# Minibinder substitutions against a leucine rich repeat variant

The target is a leucine rich repeat variant from Enterobacterales.

Target sequence: MIHTIEEFVRLRNSNIPAEYMRAGVDEAPLLIWKELIEKKPDMRVWVARNKTIPKEIIVALSKDDNPIVRDAIAAKYPLDMDIYLSLSKDPDEGIRARLTYNKGLPISILKEMSESDPSDFVKSQAIDRYQQRIT

Starting binder sequence: MIILKKKDGVLTIEVYDPYFDITVKKKKGSNEATFTLVGEDVPEKTKTFNIKDKNFAEQVKEFTKEIAKTDDDKDDLDADLLIIFRYLKKNQ

Structure prediction before any mutation:
């Protein structure tokens, strides 16, 4: 468990793979996650990448201005319906493409993306993924 | 997650997963992309591929397959590779 923001920053910035990978899988108290995203904006991408962050943090980071942060959220499942809807309409086509691989993406949203996504790249991926899920 | 960097004529694509990392480097105007893999229990390995080879995607998938140990890791890897290939195509 990570107990301080300084501990998280040290682990993430370590040159030792076992240490910087801990920043991706270790739990921390909610207040530590809140403090990280408030006081250390450069760490938001790494907070978003952590597999244990609670829903409150996921919701906050799903609305982050940085598309790299939102992309890390798009890889998580399950997400709330509101977050799936928002990410399916994200201006970044890379985020929408990643979302088509999300196992928790509601099939109705995947179908809509396969029919109407403005990117030919995203639309073609959504078609392939939709077909895989109905067979 | 994927981070895209362009510096001194080199495109760098960095993929960060909790259990594996992939770095791709390609010089502007070159057909060669160098993939470096780091896994938790896998020694770092590096290989260069020609992006114009008709079997480029298959070569990369074969090279990277061992770093994904679970079905969830394999899906993450597939999504990451799809996006990597898109960025390489857009930044030739």
């Amino acid at each position: 468990m990570i107990h301080t923001i300084e501990e998280f920053v040290r682990l993430r910035n370590s040159n030792i793979p076992a240490e910087y990978m801990r920043a991706g899988v270790d739990e921390a108290p909610l207040l530590i996650w809140k403090e990280l995203i408030e006081k250390k904006p450069d760490m938001r991408v790494w907070v978003a990448r952590n597999k244990t962050i609670p829903k409150e943090i996921i919701v906050a980071l799903s609305k982050d201005d940085n598309p790299i942060v939102r992309d890390a959220i798009a890889a998580k499942y399950p997400l709330d319906m509101d977050i799936y809807l928002s990410l399916s309409k994200d201006p970044d086509e890379g985020i929408r493409a990643r979302l088509t691989y999300n196992k928790g993406l509601p099939i109705s949203i995947l179908k809509e993306m396969s029919e109407s996504d403005p990117s030919d790249f995203v639309k073609s991926q959504a078609i392939d993924r939709y077909q895989q899920r109905i067979t | 997650m994927i981070i895209l960097k362009k510096k001194d004529g080199v495109l760098t694509i960095e993929v960060y997963d909790p259990y594996f990392d992939i770095t791709v480097k390609k010089k502007k105007g070159s057909n060669e992309a160098t993939f470096t893999l780091v896994g938790e229990d896998v020694p770092e390995k590096t290989k260069t591929f020609n992006i114009k080879d008709k079997n480029f995607a298959e070569q990369v998938k074969e090279f990277t397959k061992e770093i994904a140990k679970t079905d969830d890791d394999k899906d993450d890897l597939d999504a990451d590779l799809l996006i990597i290939f898109r960025y390489l195509k857009k930044n030739q």

All structures and binding effects described here, however plausible, are computed rather than measured.

## I3Q

I3Q is predicted to bind far worse than the starting design, which serves as the baseline. Ile3, on the binder's first strand, rests against target Ile68. The mutant cannot be placed reliably on the target, possibly because a polar amide is a poor partner for that hydrocarbon side chain.

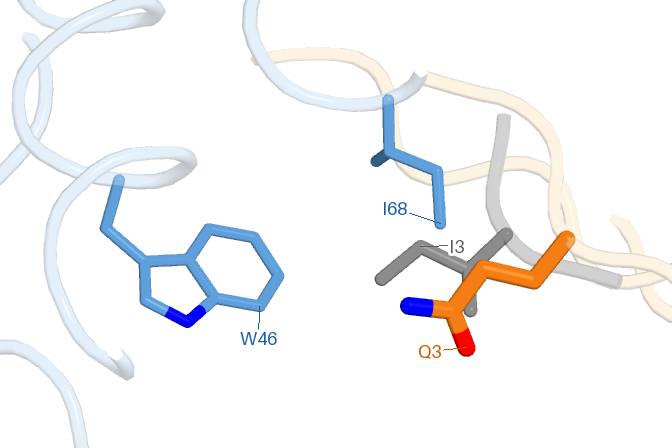
I3Q beside target Trp46 and Ile68, with the old side chain in gray, the new one in orange and target residues in blue. Each close-up shows one of several predicted models, with close polar atoms joined by dashes; a bond that most other predictions lack is treated as absent in the text.

## D72H

With D72H the ranking is essentially unchanged, and the baseline stays. Asp72, on the binder's second helix, hydrogen-bonds to target Tyr77 and forms a salt bridge with target Lys103. Histidine simply leans against Tyr77, so the polar contacts seem either dispensable or offset by ring packing.

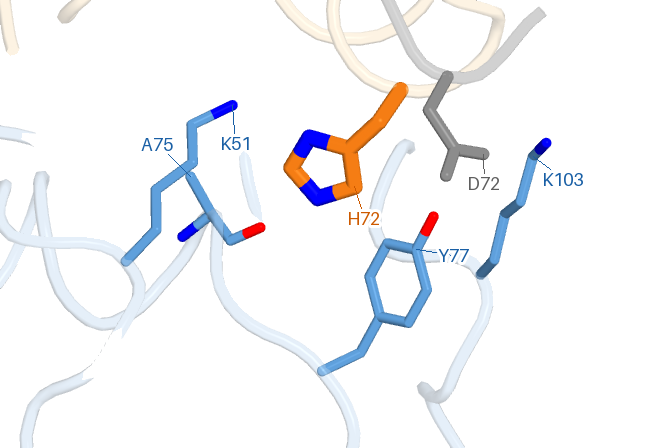
D72H with target Lys51, Ala75, Tyr77 and Lys103.

## P18S

The modelled interface deteriorates sharply with P18S. Binder Pro18 sits in a loop against target Arg49 and Lys51, whereas the mutant has no dependable binding mode. Serine offers less nonpolar surface and a more flexible backbone, and either could matter.

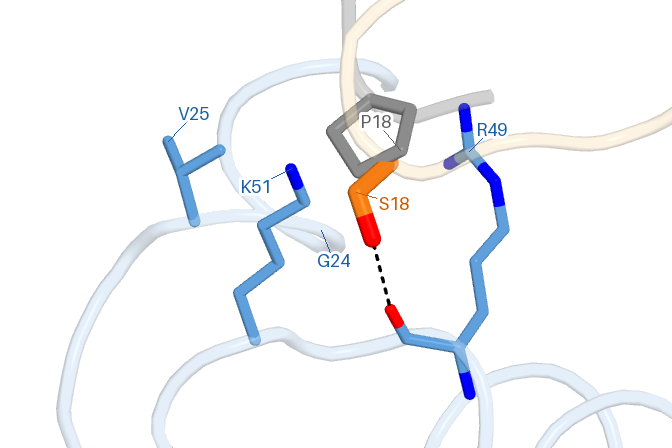
P18S with target Gly24, Val25, Arg49 and Lys51.

## Y16L

Y16L ranks far worse than the baseline. On the binder's second strand, Tyr16 lies against target Trp46 and Arg49, and its backbone hydrogen-bonds to that arginine. The mutant's placement is uncertain, which suggests that leucine cannot stand in for the broad aromatic face.

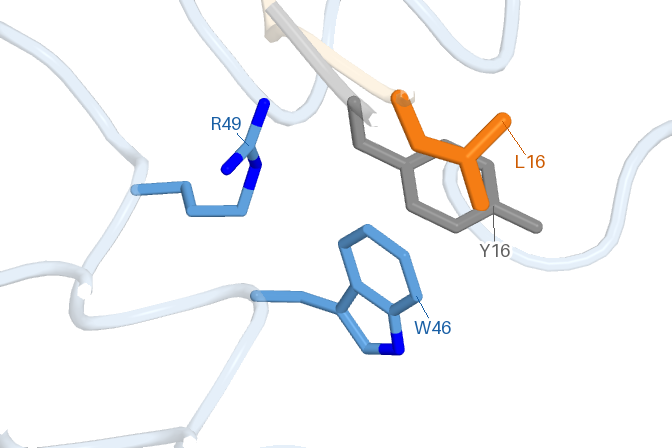
Y16L with target Trp46 and Arg49.

## D21N

D21N is predicted to impair binding severely. Asp21, on the binder's third strand, forms a salt bridge with target Arg49. Asparagine keeps the size but drops the charge, which may matter in this particular arrangement, although there is no trustworthy mutant complex to confirm it.

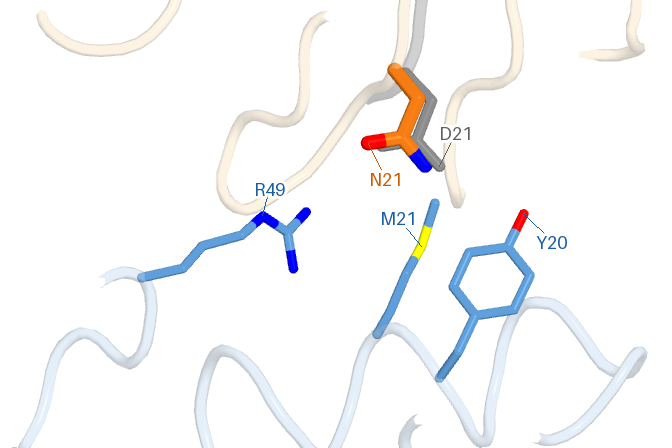
D21N, laid onto the earlier design's pose, with target Tyr20, Met21 and Arg49.

## D21W

The D21W mutant ranks far below the baseline. A bulky, neutral indole replaces the carboxylate that pairs with target Arg49, and no clear binding mode emerges. Since the small asparagine also fares badly, bulk alone is unlikely to explain the behavior of this position.

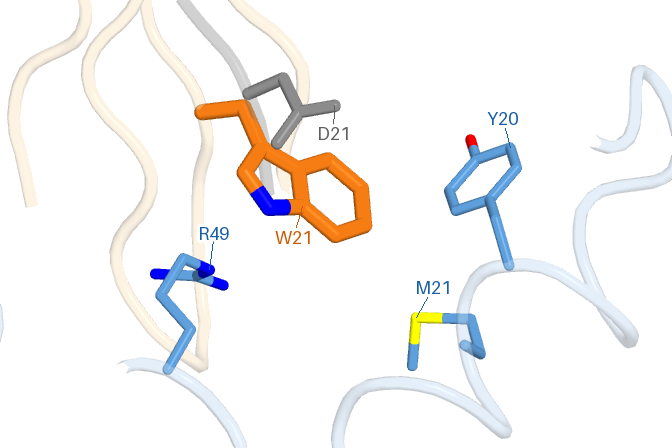
D21W with target Tyr20, Met21 and Arg49.

## I2V/D78P/A79Q

Together, I2V/D78P/A79Q make the modelled interface deteriorate greatly. Binder Ile2 only grazes target Ile68, Asp71 and Arg98, while Asp78 and Ala79 on the binder's second helix press against target Tyr101. The mutant has no reliable placement. Proline may distort the helix, but its effect cannot be separated from those of the other substitutions.

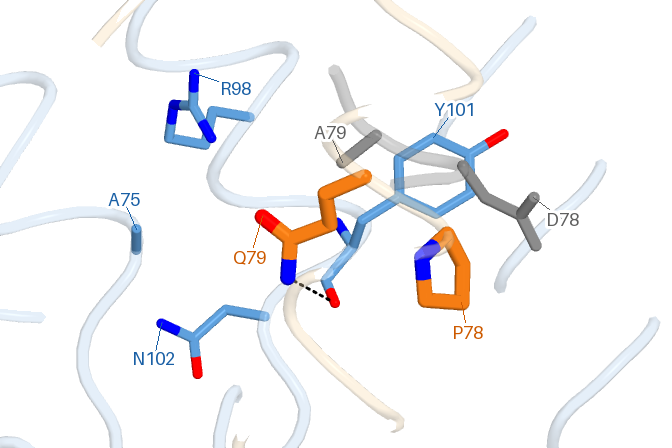
D78P and A79Q with target Ala75, Arg98, Tyr101 and Asn102.

## D21H/D76M/L82A

D21H/D76M/L82A ranks about level with the baseline and is not kept. Binder His21 loses the salt bridge to target Arg49 and finds no stable partner. Binder Met76 brushes target Arg49, Ala75 and Arg98, where aspartate brushes Lys51. Binder Ala82 keeps target Tyr101 but gives up Phe121 and Gln125.

The binder also sits differently, and gains may mask losses. The Asp21 salt bridge is evidently not needed in every context.

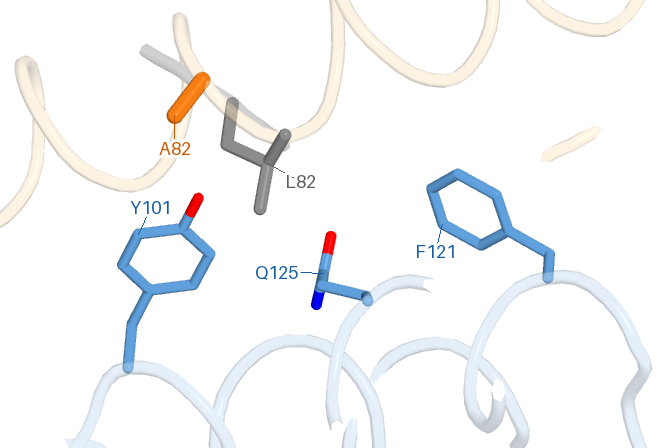
L82A with target Tyr101, Phe121 and Gln125.

## D76L

D76L is predicted to bind far better and becomes the baseline. On the binder's second helix, Asp76 makes only glancing contact with target Lys51, and leucine is similarly marginal against target Ala75 and Arg98. These contacts do not explain so large a gain. Leucine may help by favoring the helix, or by removing a charge that is costly to shield from water.

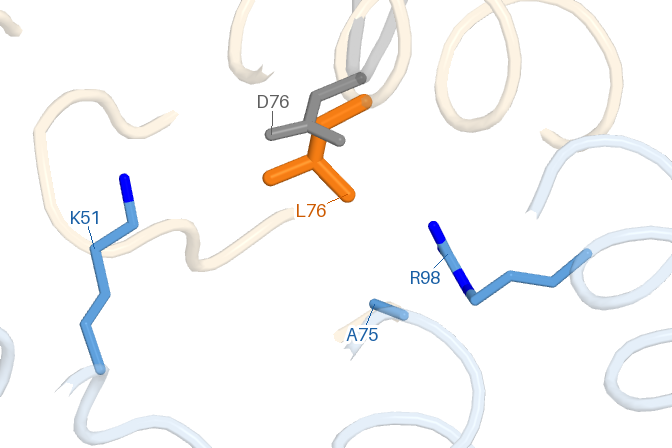
D76L with target Lys51, Ala75 and Arg98.

## Y19L/V38L/L76P

Y19L/V38L/L76P ranks far worse than the new baseline. The binder's loop residue Tyr19 meets target Val25 and Lys51, its fourth-strand Val38 meets target Pro17 and Met21, and its Leu76 skims target Ala75 and Arg98. The mutant complex is too uncertain to interpret. A proline in the helix is a plausible cause, though the reshaped side chains at 19 and 38 could contribute.

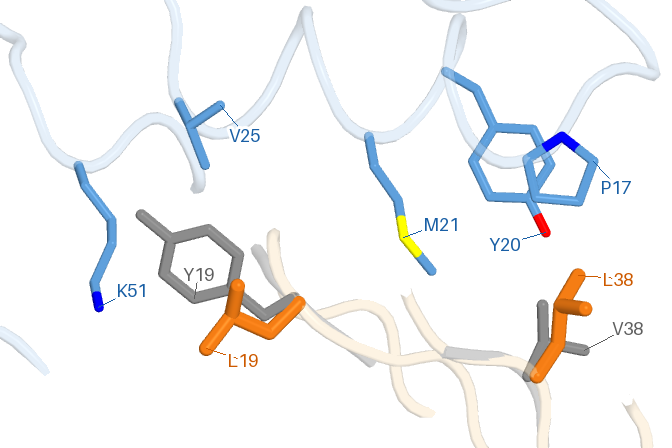
Y19L and V38L, laid onto the earlier design's pose, with target Pro17, Tyr20, Met21, Val25 and Lys51.

## L82V

The modelled interface improves with L82V, which is carried forward. On the binder's second helix, valine retains target Tyr101 and Gln125 but no longer reaches Phe121. A salt bridge between binder Asp73 and target Lys51 also disappears. Lost contacts do not account for a gain, but a shorter side chain may let the helix settle more comfortably.

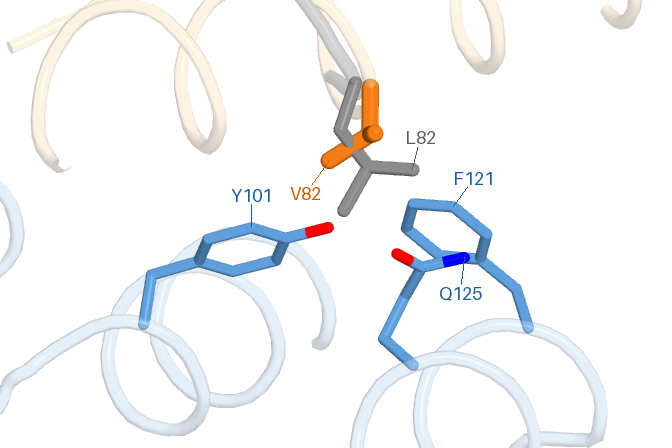
L82V with target Tyr101, Phe121 and Gln125.

## D75N

D75N is predicted to improve binding and joins the baseline. Asp75, on the binder's second helix, scarcely reaches target Tyr101, Lys103 and Arg129. Asparagine hydrogen-bonds to the Tyr101 backbone and to Arg129, and rests against Lys103. Its amide can donate hydrogen bonds as well as accept them, which probably suits this site better than a carboxylate does.

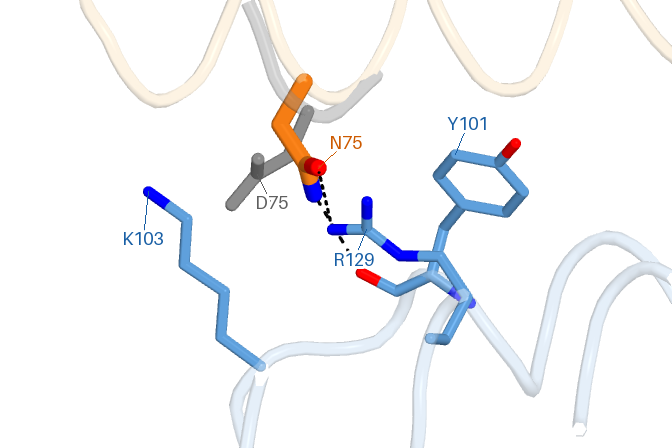
D75N with target Tyr101, Lys103 and Arg129.

## I83L

Predicted binding hardly changes with I83L, so isoleucine stays. Binder Ile83 lies against target Ala97 and Arg98, while leucine keeps Arg98 and trades Ala97 for Gly94 and Phe121. This helical position appears to accept either hydrophobic shape.

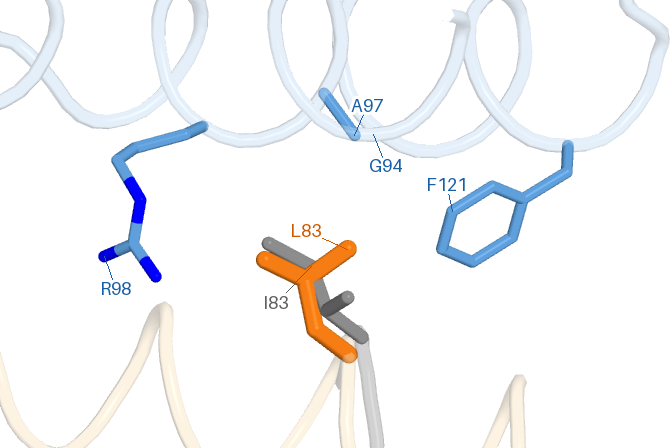
I83L with target Gly94, Ala97, Arg98 and Phe121.

## D17E/V82A/R86H

D17E/V82A/R86H ranks better, and all three substitutions enter the baseline. On the binder's second strand, Asp17 hydrogen-bonds through its backbone to target Arg49, whereas the longer Glu17 forms a salt bridge with target Arg98. Binder Ala82 keeps target Tyr101 and releases Gln125. Binder His86 replaces arginine's salt bridge to target Glu93 with a hydrogen bond and packing, and stays against target Phe121.

Elsewhere, binder Ile83 gains contact with target Phe121, while target Arg49 loses its packing with binder Tyr16 and its salt bridge with binder Asp21. The shift toward Arg98 and Phe121 may underlie the gain, but no single substitution can be credited.

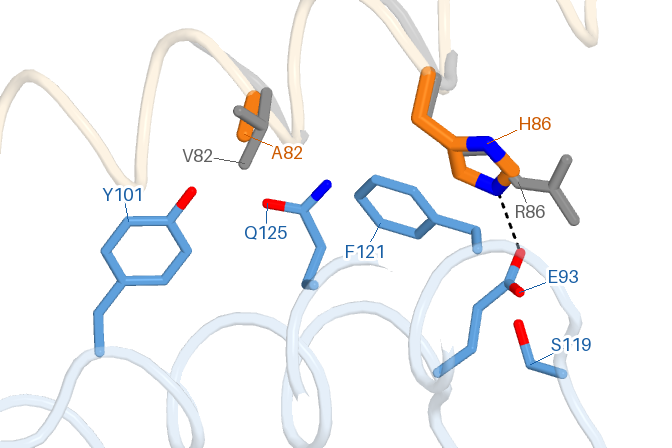
V82A and R86H with target Glu93, Tyr101, Ser119, Phe121 and Gln125.

## Y19F

Y19F leaves the modelled interface about as good as before and is not adopted. In this baseline, the binder's loop residue Tyr19 contacts target Val25, and phenylalanine does the same. The hydroxyl seems to add little.

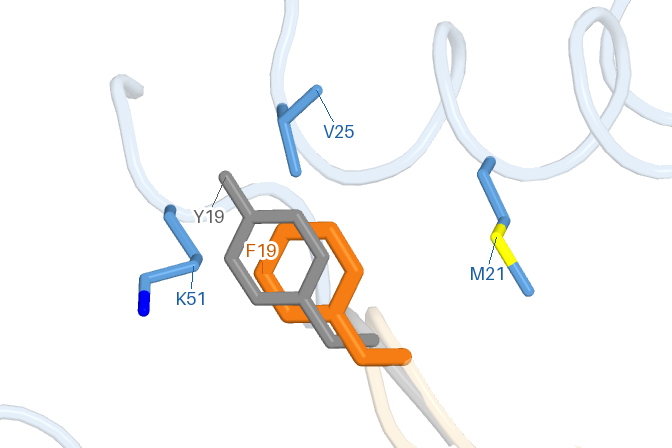
Y19F with target Met21, Val25 and Lys51.

## I2M

The I2M mutant is predicted to bind about as well as the baseline, which keeps Ile2. Either residue hydrogen-bonds to target Asp71 through the backbone of the binder's first strand. A main-chain contact would explain why this side-chain swap matters so little.

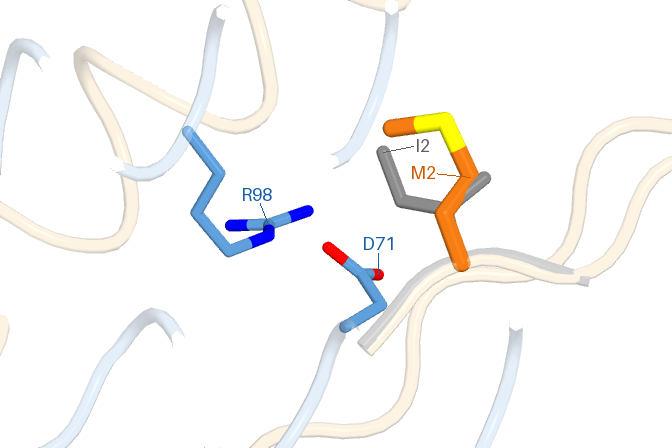
I2M with target Asp71 and Arg98.

## N75M

N75M makes no appreciable difference to the ranking, and asparagine remains. Binder Asn75 hydrogen-bonds to the backbone of target Tyr101 and touches Lys103. Methionine loses that bond but spreads across target Tyr77, Tyr101, Asn102 and Lys103, while binder Asp72 gains packing against Tyr77. The wider contact may compensate for the missing hydrogen bond.

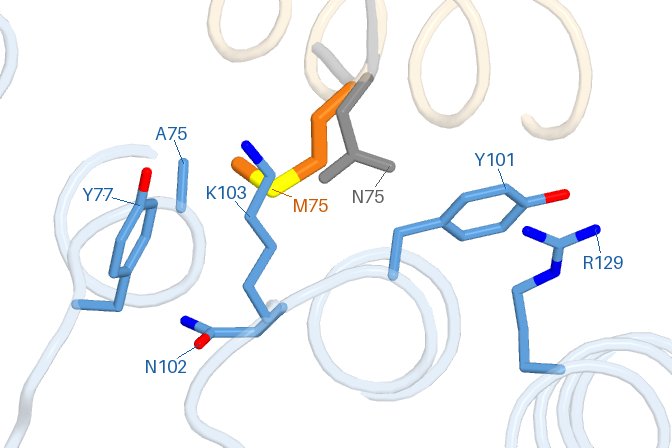
N75M with target Ala75, Tyr77, Tyr101, Asn102, Lys103 and Arg129.

## H86Y

H86Y ranks on a par with the baseline and is not carried forward. At binder position 86, both histidine and tyrosine hydrogen-bond to target Glu93 and lie against Glu93 and Phe121. Either polar ring appears able to fill this role.

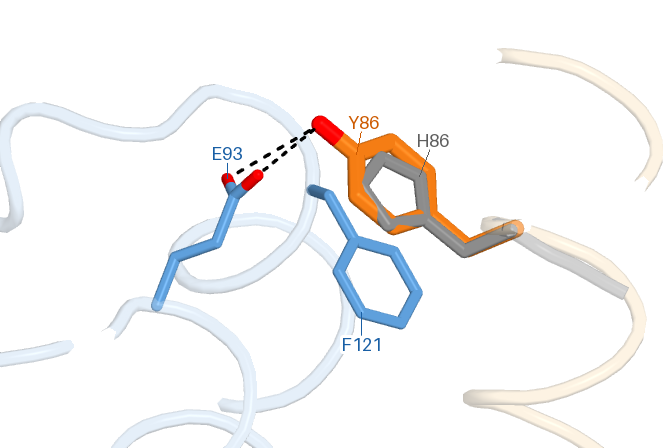
H86Y with target Glu93 and Phe121.

## D17E/D75N/D76L/L82A/R86H

The best design overall carries D17E/D75N/D76L/L82A/R86H relative to the start. It is predicted to bind far better than the starting design, and its interface is modelled with confidence.

Final binder sequence: MIILKKKDGVLTIEVYEPYFDITVKKKKGSNEATFTLVGEDVPEKTKTFNIKDKNFAEQVKEFTKEIAKTDDDKNLLDADLAIIFHYLKKNQ

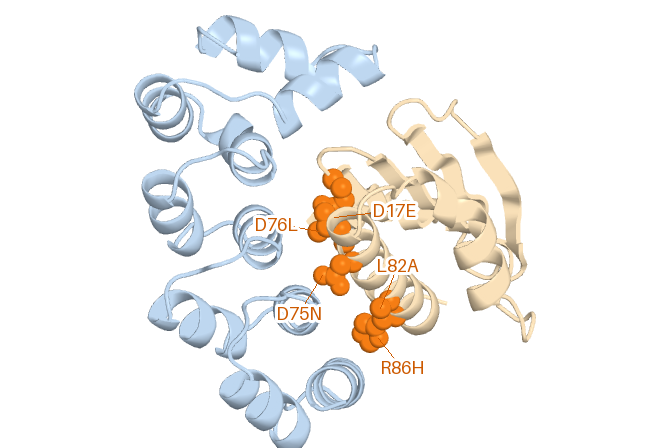
The whole final complex, with the target in pale blue, the binder in pale orange and side chains that differ from the start as orange spheres.

## What the predictions favor

On the binder's strands and the adjoining loop, the predictions favor hydrophobic Ile3 against target Ile68, aromatic Tyr16 against target Trp46, and Pro18 against target Lys51. Binder Met1 also covers the target's Trp46 and Ile68 patch, though it is never varied. Either tyrosine or phenylalanine serves at binder position 19.

On the binder's second helix, leucine in place of aspartate at 76 gives the largest predicted gain. Position 75 takes asparagine or methionine beside target Tyr101 and Lys103, position 82 suits a small nonpolar residue against target Tyr101, and position 83 takes isoleucine or leucine. Histidine or tyrosine at 86 spans target Glu93 and Phe121. The final model also pairs binder Glu17 and Asp80 with target Arg98, and binder Lys90 with target Glu93, although none of these salt bridges is tested alone.

The predictions disfavor glutamine at binder position 3, leucine at 16, serine at 18 and, at least in the starting design, asparagine or tryptophan at 21. Proline in the second helix also looks best avoided, though that evidence comes only from combined substitutions.